# Substitutions in a minibinder against RNA polymerase subunit G

Target, DNA-directed RNA polymerase subunit G from Fervidicoccus: MTMTSLKFENLEISKISPSIIPSVFESIARSPAGLEVTFEFHAKMQLSYKEGEKLSLSISSQRLEPSGPSSLCGKATLYSIKQKEGKLIYLFSAGGLILRLSSPSQLEGLEVSTDYYFCIDMV

Starting binder, 89 residues: MEKLPAKRVMVVEVEERGVKYLVVYVYVKKSDGSVLRVVVKLNANGVSKKAIAEFRKKFDDKVEDGEMVYESPEDVKREVERVFEEAVR

Backbone model:
Amino acid sequence: MTMTSLKFENLEISKISPSIIPSVFESIARSPAGLEVTFEFHAKMQLSYKEGEKLSLSISSQRLEPSGPSSLCGKATLYSIKQKEGKLIYLFSAGGLILRLSSPSQLEGLEVSTDYYFCIDMV
Amino acid sequence: MEKLPAKRVMVVEVEERGVKYLVVYVYVKKSDGSVLRVVVKLNANGVSKKAIAEFRKKFDDKVEDGEMVYESPEDVKREVERVFEEAVR
Repeated sequence: MTMTSLKFENLEISKISPSIIPSVFESIARSPAGLEVTFEFHAKMQLSYKEGEKLSLSISSQRLEPSGPSSLCGKATLYSIKQKEGKLIYLFSAGGLILRLSSPSQLEGLEVSTDYYFCIDMV
Repeated sequence: MEKLPAKRVMVVEVEERGVKYLVVYVYVKKSDGSVLRVVVKLNANGVSKKAIAEFRKKFDDKVEDGEMVYESPEDVKREVERVFEEAVR
């Protein structure tokens, strides 16, 4: 059994925009290390993300607890890993919403068709 | 004869009376800029988690490659069903 625990710090939101899916928003956040995280969230979740705010992302094989009321946590399936323009793209689906990681290097311990718990937490 | 380029696919797993389904929402943009949603419900009972992931990947790849341009909602439904059948083989 593979135990996975990943934490990405200092993700700064650079853009929030509406999705083509009604009532869904897309947020793009980047770290100084070159990781880009794109995640979707529904307006009904009542999350107040804004450009310039700092986030962390945790991905784990074990349940995670939100750090506060603005945390976005869930269970997601990694359904695709692909290489594009020198980066590795990890695509997760949580209830149909996408969590996408674009990494300059391989992330350890992630397997396609596997469920992971994740939390996006406000600093 | 209107071209319907797909812009986003959302796949939701649903269980009704013990049967697993995938409800696939395909969002397509019409030439006038309006958005059409095509809904396809697939019987996924007994379909493995790996096959479902492969189905999702195939659609993502088709959108990215520009292969998801259709002339009708019926074409979209047919393509969804075709890709699903390939993934579950």

The site spans target loops around Ile20 and Gly96 and strands bearing Glu40, Tyr79 and Lys82. The binder's sheet faces the loops and Glu40, while its first helix lies along the surface around Tyr79. All structures and binding effects are computed, and none has been tested experimentally. Each mutant derives from the current lead, initially the starting binder.

## 1. R8A, V12L, V35K, A53P

Grafting these substitutions onto the current lead greatly loosens its predicted grip. No reliable pose emerges. Binder Arg8, in strand 1, normally lies against target Ile20, Ile21 and Ile98, pairs with Glu40 and hydrogen-bonds to the Gly96 backbone. Alanine is too short to replace it, and proline may also distort helix 1.

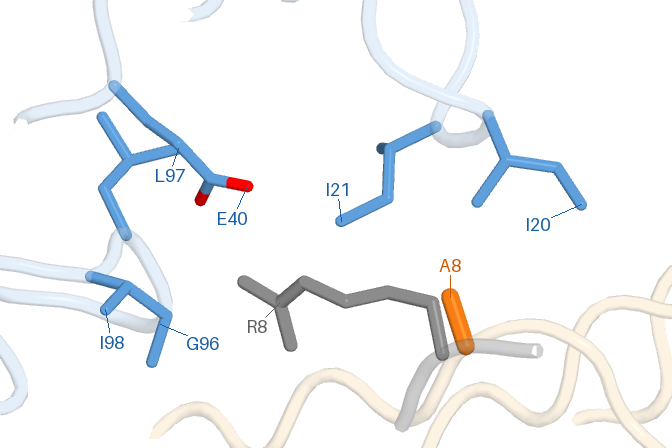
R8A near target Ile20, Ile21 and Glu40, with the old side chain gray, the new orange and target residues blue. Only one of the repeated predictions is pictured each time, with dashes for its possible hydrogen bonds; only those that persist from model to model count as bonds in the text.

## 2. R8M, V11K

Modeling suggests that the binder loses much affinity upon these strand 1 substitutions. Binder Met8 only grazes target Gly96, and Lys11 remains marginal. Binder Lys7 takes over the Glu40 salt bridge, but Met10 and Val35 lose their packing, suggesting that charge pairing alone cannot seat the sheet.

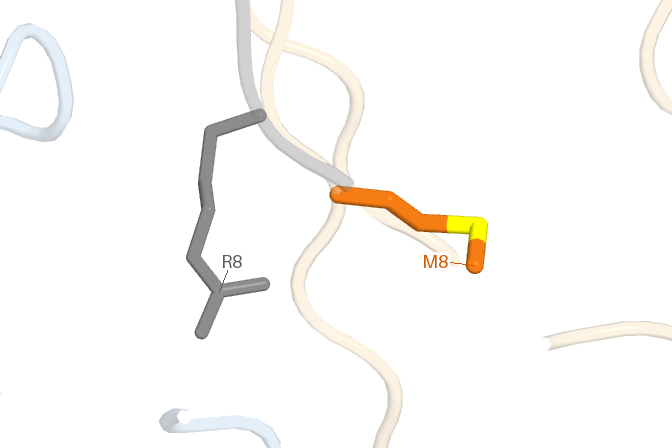
R8M, with the old binder overlaid on the new pose and no target residue close enough to draw.

## 3. R8Y, V12L, K49L, K50R

With these substitutions in place, the binder is predicted to fall far below the current lead. Its placement is uncertain. Tyr8 and Leu49 remove the binder charges that paired with target Glu40 and Asp115, a plausible cost.

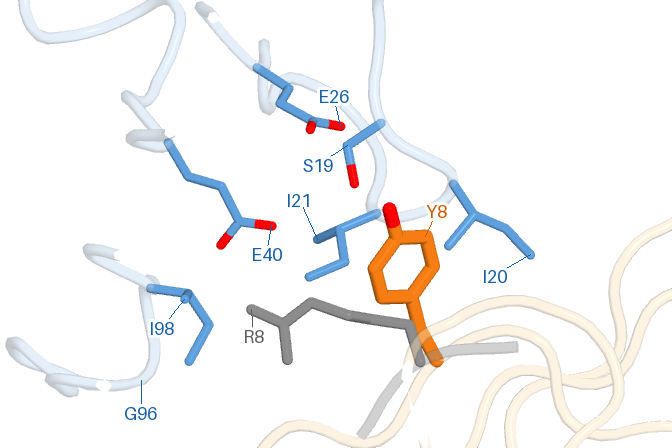
R8Y overlaid on the earlier pose, near target Ile20, Ile21 and Glu40.

## 4. K7E, Y27W, V35M, K50E

This combination may render the binder less potent than the current lead. In strand 2, binder Trp27 preserves tyrosine's packing against target Ile20, Ile21 and Pro22, and Glu50 gains contact with Ser113. However, Glu7 and Met35 only brush Ile20, so poorer coverage of this hydrophobic residue may explain the decline.

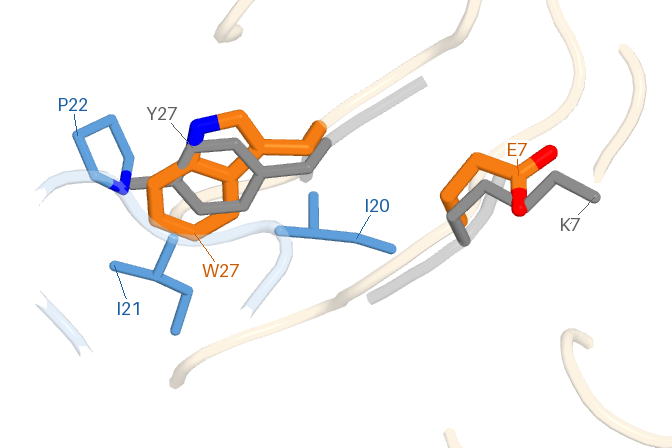
Y27W and K7E beside target Ile20, Ile21 and Pro22.

## 5. Y27S, K49L, A53K, E64K

Grafting this set onto the current lead sharply weakens its modeled grip, leaving no dependable pose. Binder Ser27 lacks the ring that covered the target's Ile20 loop. Lys64 replaces a glutamate paired with target Lys82 and Lys84, probably turning attraction into repulsion.

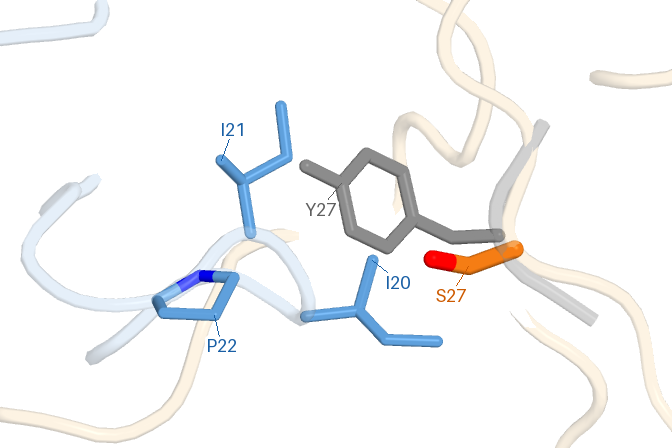
Y27S overlaid on the earlier pose, beside target Ile20, Ile21 and Pro22.

## 6. K29R, A53L, R56Y, E81R

Modeling suggests that affinity drops with these substitutions. In helix 1, binder Leu53 contacts target Thr77 instead of Tyr79 and keeps Ser113, while Tyr56 retains Tyr79 but loses Ser93. Binder Arg29 reaches Ile20, and Arg81 stays outside the interface. The bulkier pair may fit poorly around Tyr79.

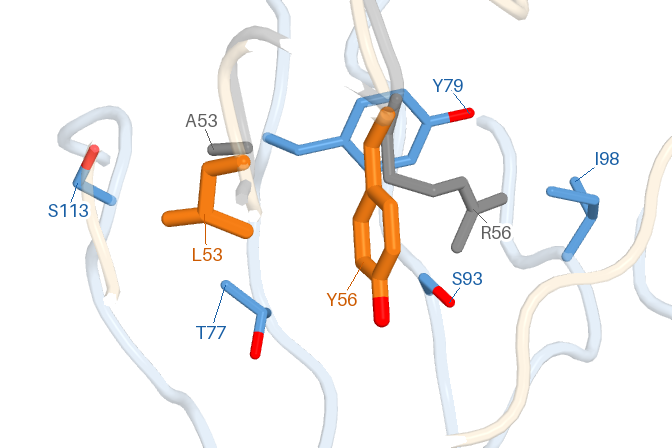
A53L and R56Y near target Thr77, Tyr79, Ser93 and Ser113.

## 7. Y27T, K50E, A53V, D60T

With these changes, the binder is expected to underperform the current lead by a wide margin. No pose is well defined. The binder gives up both the Tyr27 ring and Asp60, which hydrogen-bonded to target Tyr79, so both halves of the interface may suffer.

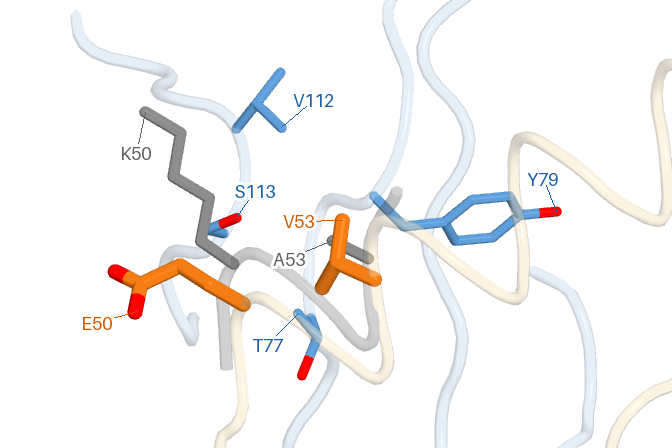
A53V and K50E near target Thr77, Tyr79 and Ser113.

## 8. A53V, R56M

This pair may make the binder more potent, and the mutant becomes the current lead. Binder Val53 keeps alanine's contacts with target Tyr79 and Ser113, while Met56 rests against Tyr79 and relinquishes Ser93. Binder Asp60 exchanges its Tyr79 hydrogen bond for a Lys82 salt bridge. Moderately sized nonpolar side chains plausibly suit the aromatic ring, although neither substitution is tested alone.

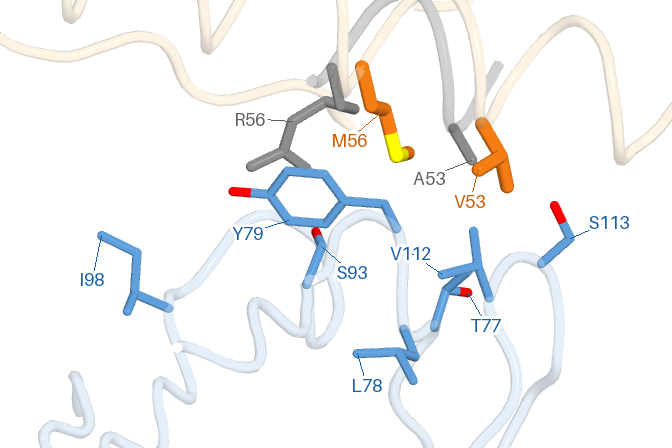
A53V and R56M near target Tyr79, Ser93 and Ser113.

## 9. V28S, K29R, D75E, V88Q

Grafting these substitutions onto the current lead improves its predicted grip, and all are carried forward. In strand 2, binder Arg29 settles against target Ile20, which lysine only grazed. Ser28 remains marginal, and Glu75 and Gln88 in helix 2 make no steady target contact. Binder Lys49 loses its hydrogen bond to Thr77, and Asp60 returns from Lys82 to bonding with Tyr79. Better Ile20 coverage may contribute, though K29R also appears in the less favorable mutant 6.

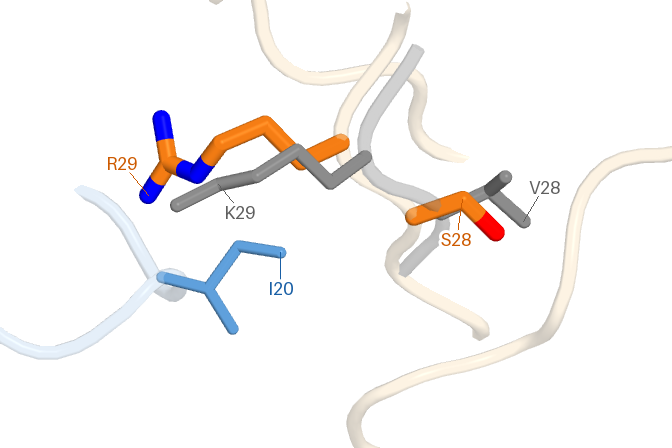
K29R and V28S beside target Ile20.

## 10. M10R, M56R

Modeling suggests a large loss of affinity upon these substitutions. Binder Met10 lay against target Ile21 and Gly96, whereas Arg10 reaches Ile20, Ile21, Glu40 and Ile98. Arg56 regains Ser93. The pose shifts: binder Tyr25 moves onto the Ile20 loop as Lys7 and Arg8 lose packing there. The new arginine in strand 1 appears to displace Arg8 from a better arrangement.

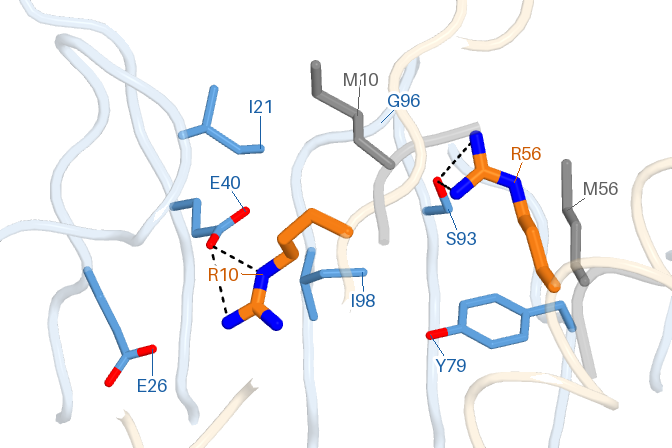
M10R and M56R near target Ile21, Glu40, Tyr79 and Ser93.

## 11. R8L, D60L

With both leucines in place, the binder trails the current lead badly in predicted affinity. The complex is poorly defined. Leucine offers hydrophobic surface but can reproduce neither Arg8's salt bridge to target Glu40 nor Asp60's hydrogen bond to Tyr79.

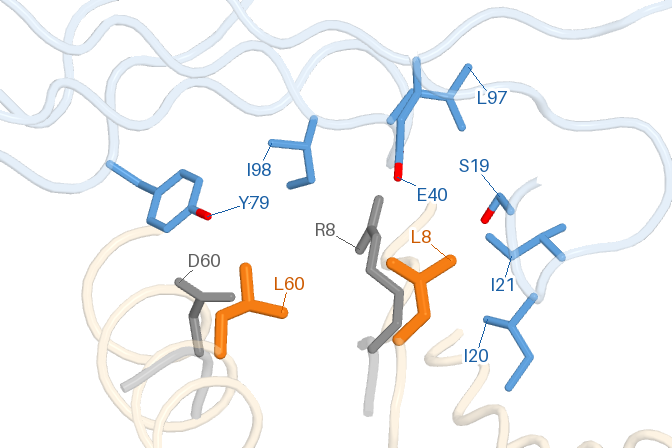
R8L and D60L near target Ile20, Ile21, Glu40 and Tyr79.

## 12. R8P, Y27F, M56V, E64Q

These substitutions may leave the binder far less potent than the current lead. No convincing pose forms. Binder Pro8 removes the arginine and probably disturbs strand 1, while Gln64 lacks the charge for target Lys82 and Lys84. The conservative Y27F cannot be judged in this company.

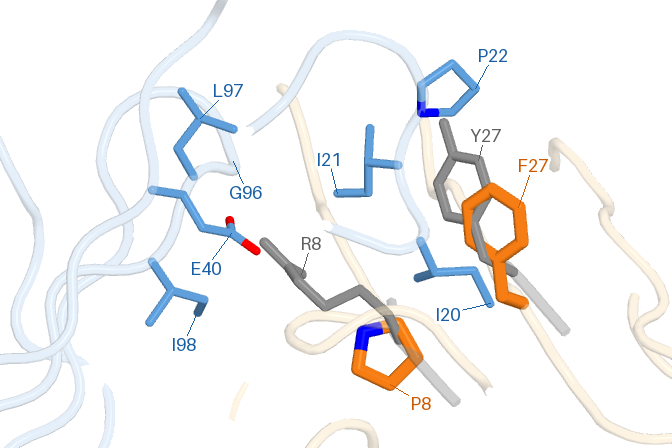
R8P and Y27F overlaid on the earlier pose, near target Ile20, Ile21, Pro22 and Glu40.

## 13. S28Y, M56F, D61W, E64Q

Grafting this set onto the current lead greatly reduces its computed hold. Binder Phe56 still meets target Tyr79, and Tyr28 remains peripheral. Trp61 and Gln64 lose the salt bridges to Lys82 and Lys84, the pose shifts, and Asp60 stops packing against Tyr79. The acidic residues probably anchor this end of helix 1.

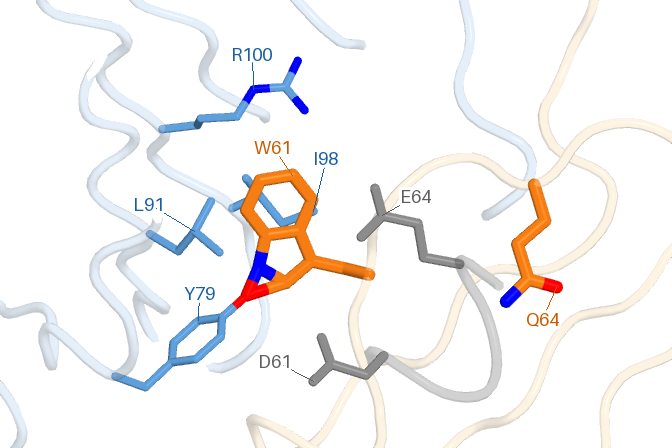
D61W and E64Q, with the old binder overlaid on the new pose, near target Tyr79, Leu91 and Arg100.

## 14. M10L, S28V

Modeling suggests that the binder loses much of its affinity with this pair. Binder Leu10 keeps methionine's contacts with target Ile21 and Gly96, and Val28, like serine, only skims Ile20. Binder Lys49 and Asp60 even regain polar interactions with Thr77 and Lys82. The contacts do not explain this result.

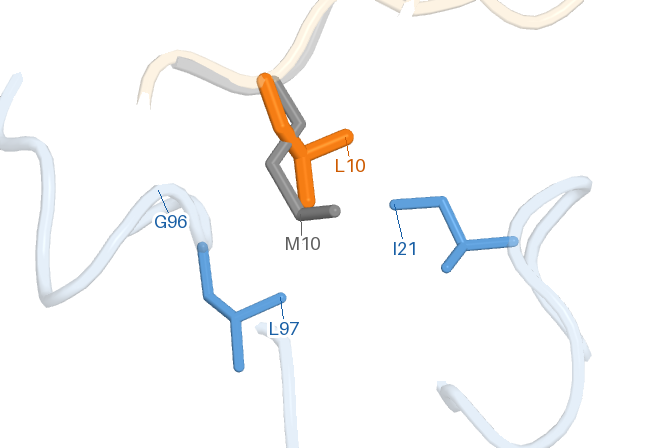
M10L beside target Ile21, Gly96 and Leu97.

## 15. R8M, M10I, K49R, M56E

With these substitutions, the binder is predicted to perform far worse than the current lead. Its position is unresolved. Binder Met8 cannot pair with target Glu40, and Glu56 would put a charge where methionine met Tyr79. Either could contribute.

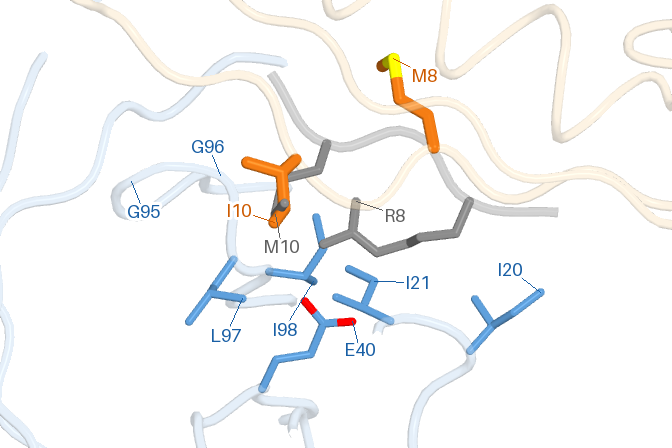
R8M and M10I overlaid on the earlier pose, near target Ile21, Glu40 and Gly96.

## 16. R8Y, K57W

These substitutions may render the binder much less potent than the current lead. Again there is no trustworthy pose. Binder Tyr8 replaces a flexible cation with a rigid, neutral ring, and Trp57 adds bulk where lysine lay against target Ser80.

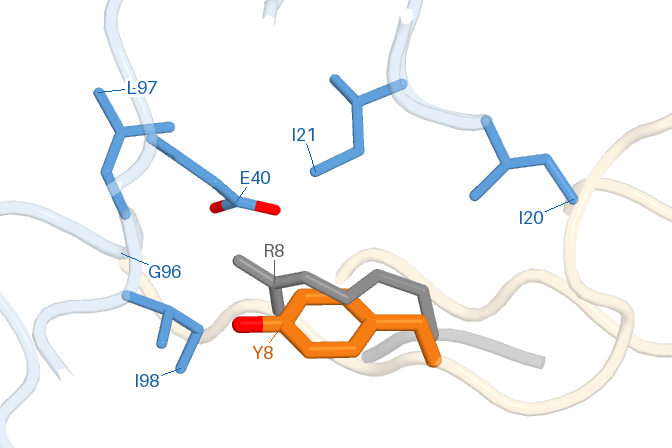
R8Y overlaid on the earlier pose, near target Ile20, Ile21, Glu40 and Ile98.

## 17. K7I, R8K, Y27R, V35I

Grafting these changes onto the current lead severely loosens its predicted grip. Binder Lys8 keeps target Ile20, Ile21 and Glu40 but loses Ile98 and the Gly96 hydrogen bond. Arg27 packs against Ile20 and bonds to its backbone, yet abandons Ile21 and Pro22. Binder residues 7, 29 and 35 all withdraw from Ile20. Preserving the charge at position 8 seems insufficient when the surrounding packing erodes.

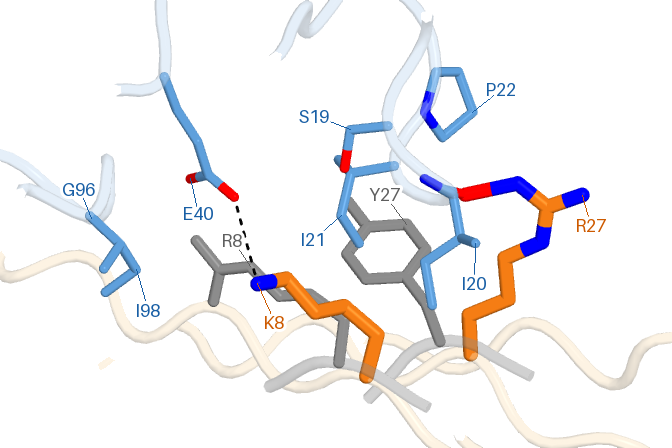
R8K and Y27R near target Ile20, Ile21, Pro22 and Glu40.

## 18. Y27Q, V53H

Modeling suggests a steep fall in affinity with this pair, and no pose is secure. Binder Gln27 lacks an aromatic face for the target's Ile20 loop, while His53 may be too large or polar beside Tyr79 and Ser113.

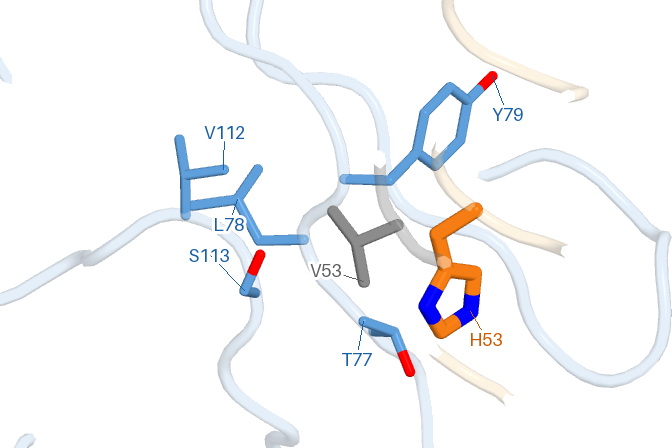
V53H near target Thr77, Tyr79 and Ser113.

## Final design and requirements of the target

Mutant 9 is the best design overall, carrying V28S, K29R, A53V, R56M, D75E and V88Q. Its modeled interface is well defined, and its predicted binding far exceeds that of the starting binder.

Final sequence: MEKLPAKRVMVVEVEERGVKYLVVYVYSRKSDGSVLRVVVKLNANGVSKKAIVEFMKKFDDKVEDGEMVYESPEEVKREVERVFEEAQR

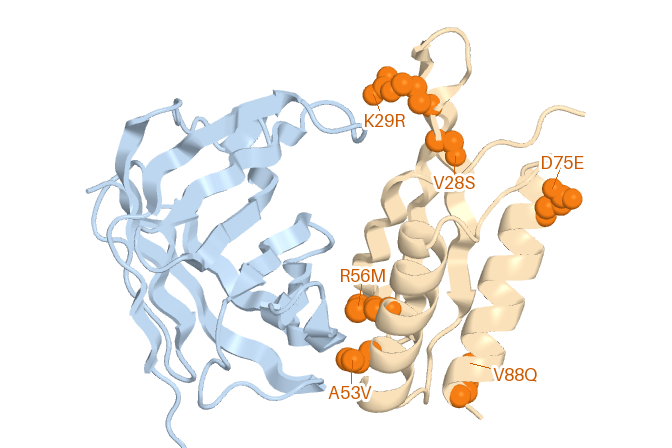
The final complex, with the target pale blue, the binder pale orange and side chains that differ from the start as orange spheres.

Because substitutions always come in groups, individual preferences remain inferences. On the binder's sheet, the predictions favor Arg8, which combines nonpolar packing with a salt bridge to target Glu40 and a hydrogen bond to Gly96. Every mutant replacing it is predicted to bind far more weakly. They also favor Met10 beside Ile21, an aromatic ring at position 27, preferably tyrosine, and Lys7, Arg29 and Val35 around Ile20.

Along the binder's first helix, the predictions favor the nonpolar Val53 and Met56 against target Tyr79, with Asp60 accepting its hydrogen bond. Complementary charges flank this patch: binder Lys49 faces Asp115, and Asp61 and Glu64 face the Lys82 and Lys84 pair. The models argue against uncovering the Ile20 loop, adding a competing arginine at position 10, crowding position 53 or removing these flanking charges.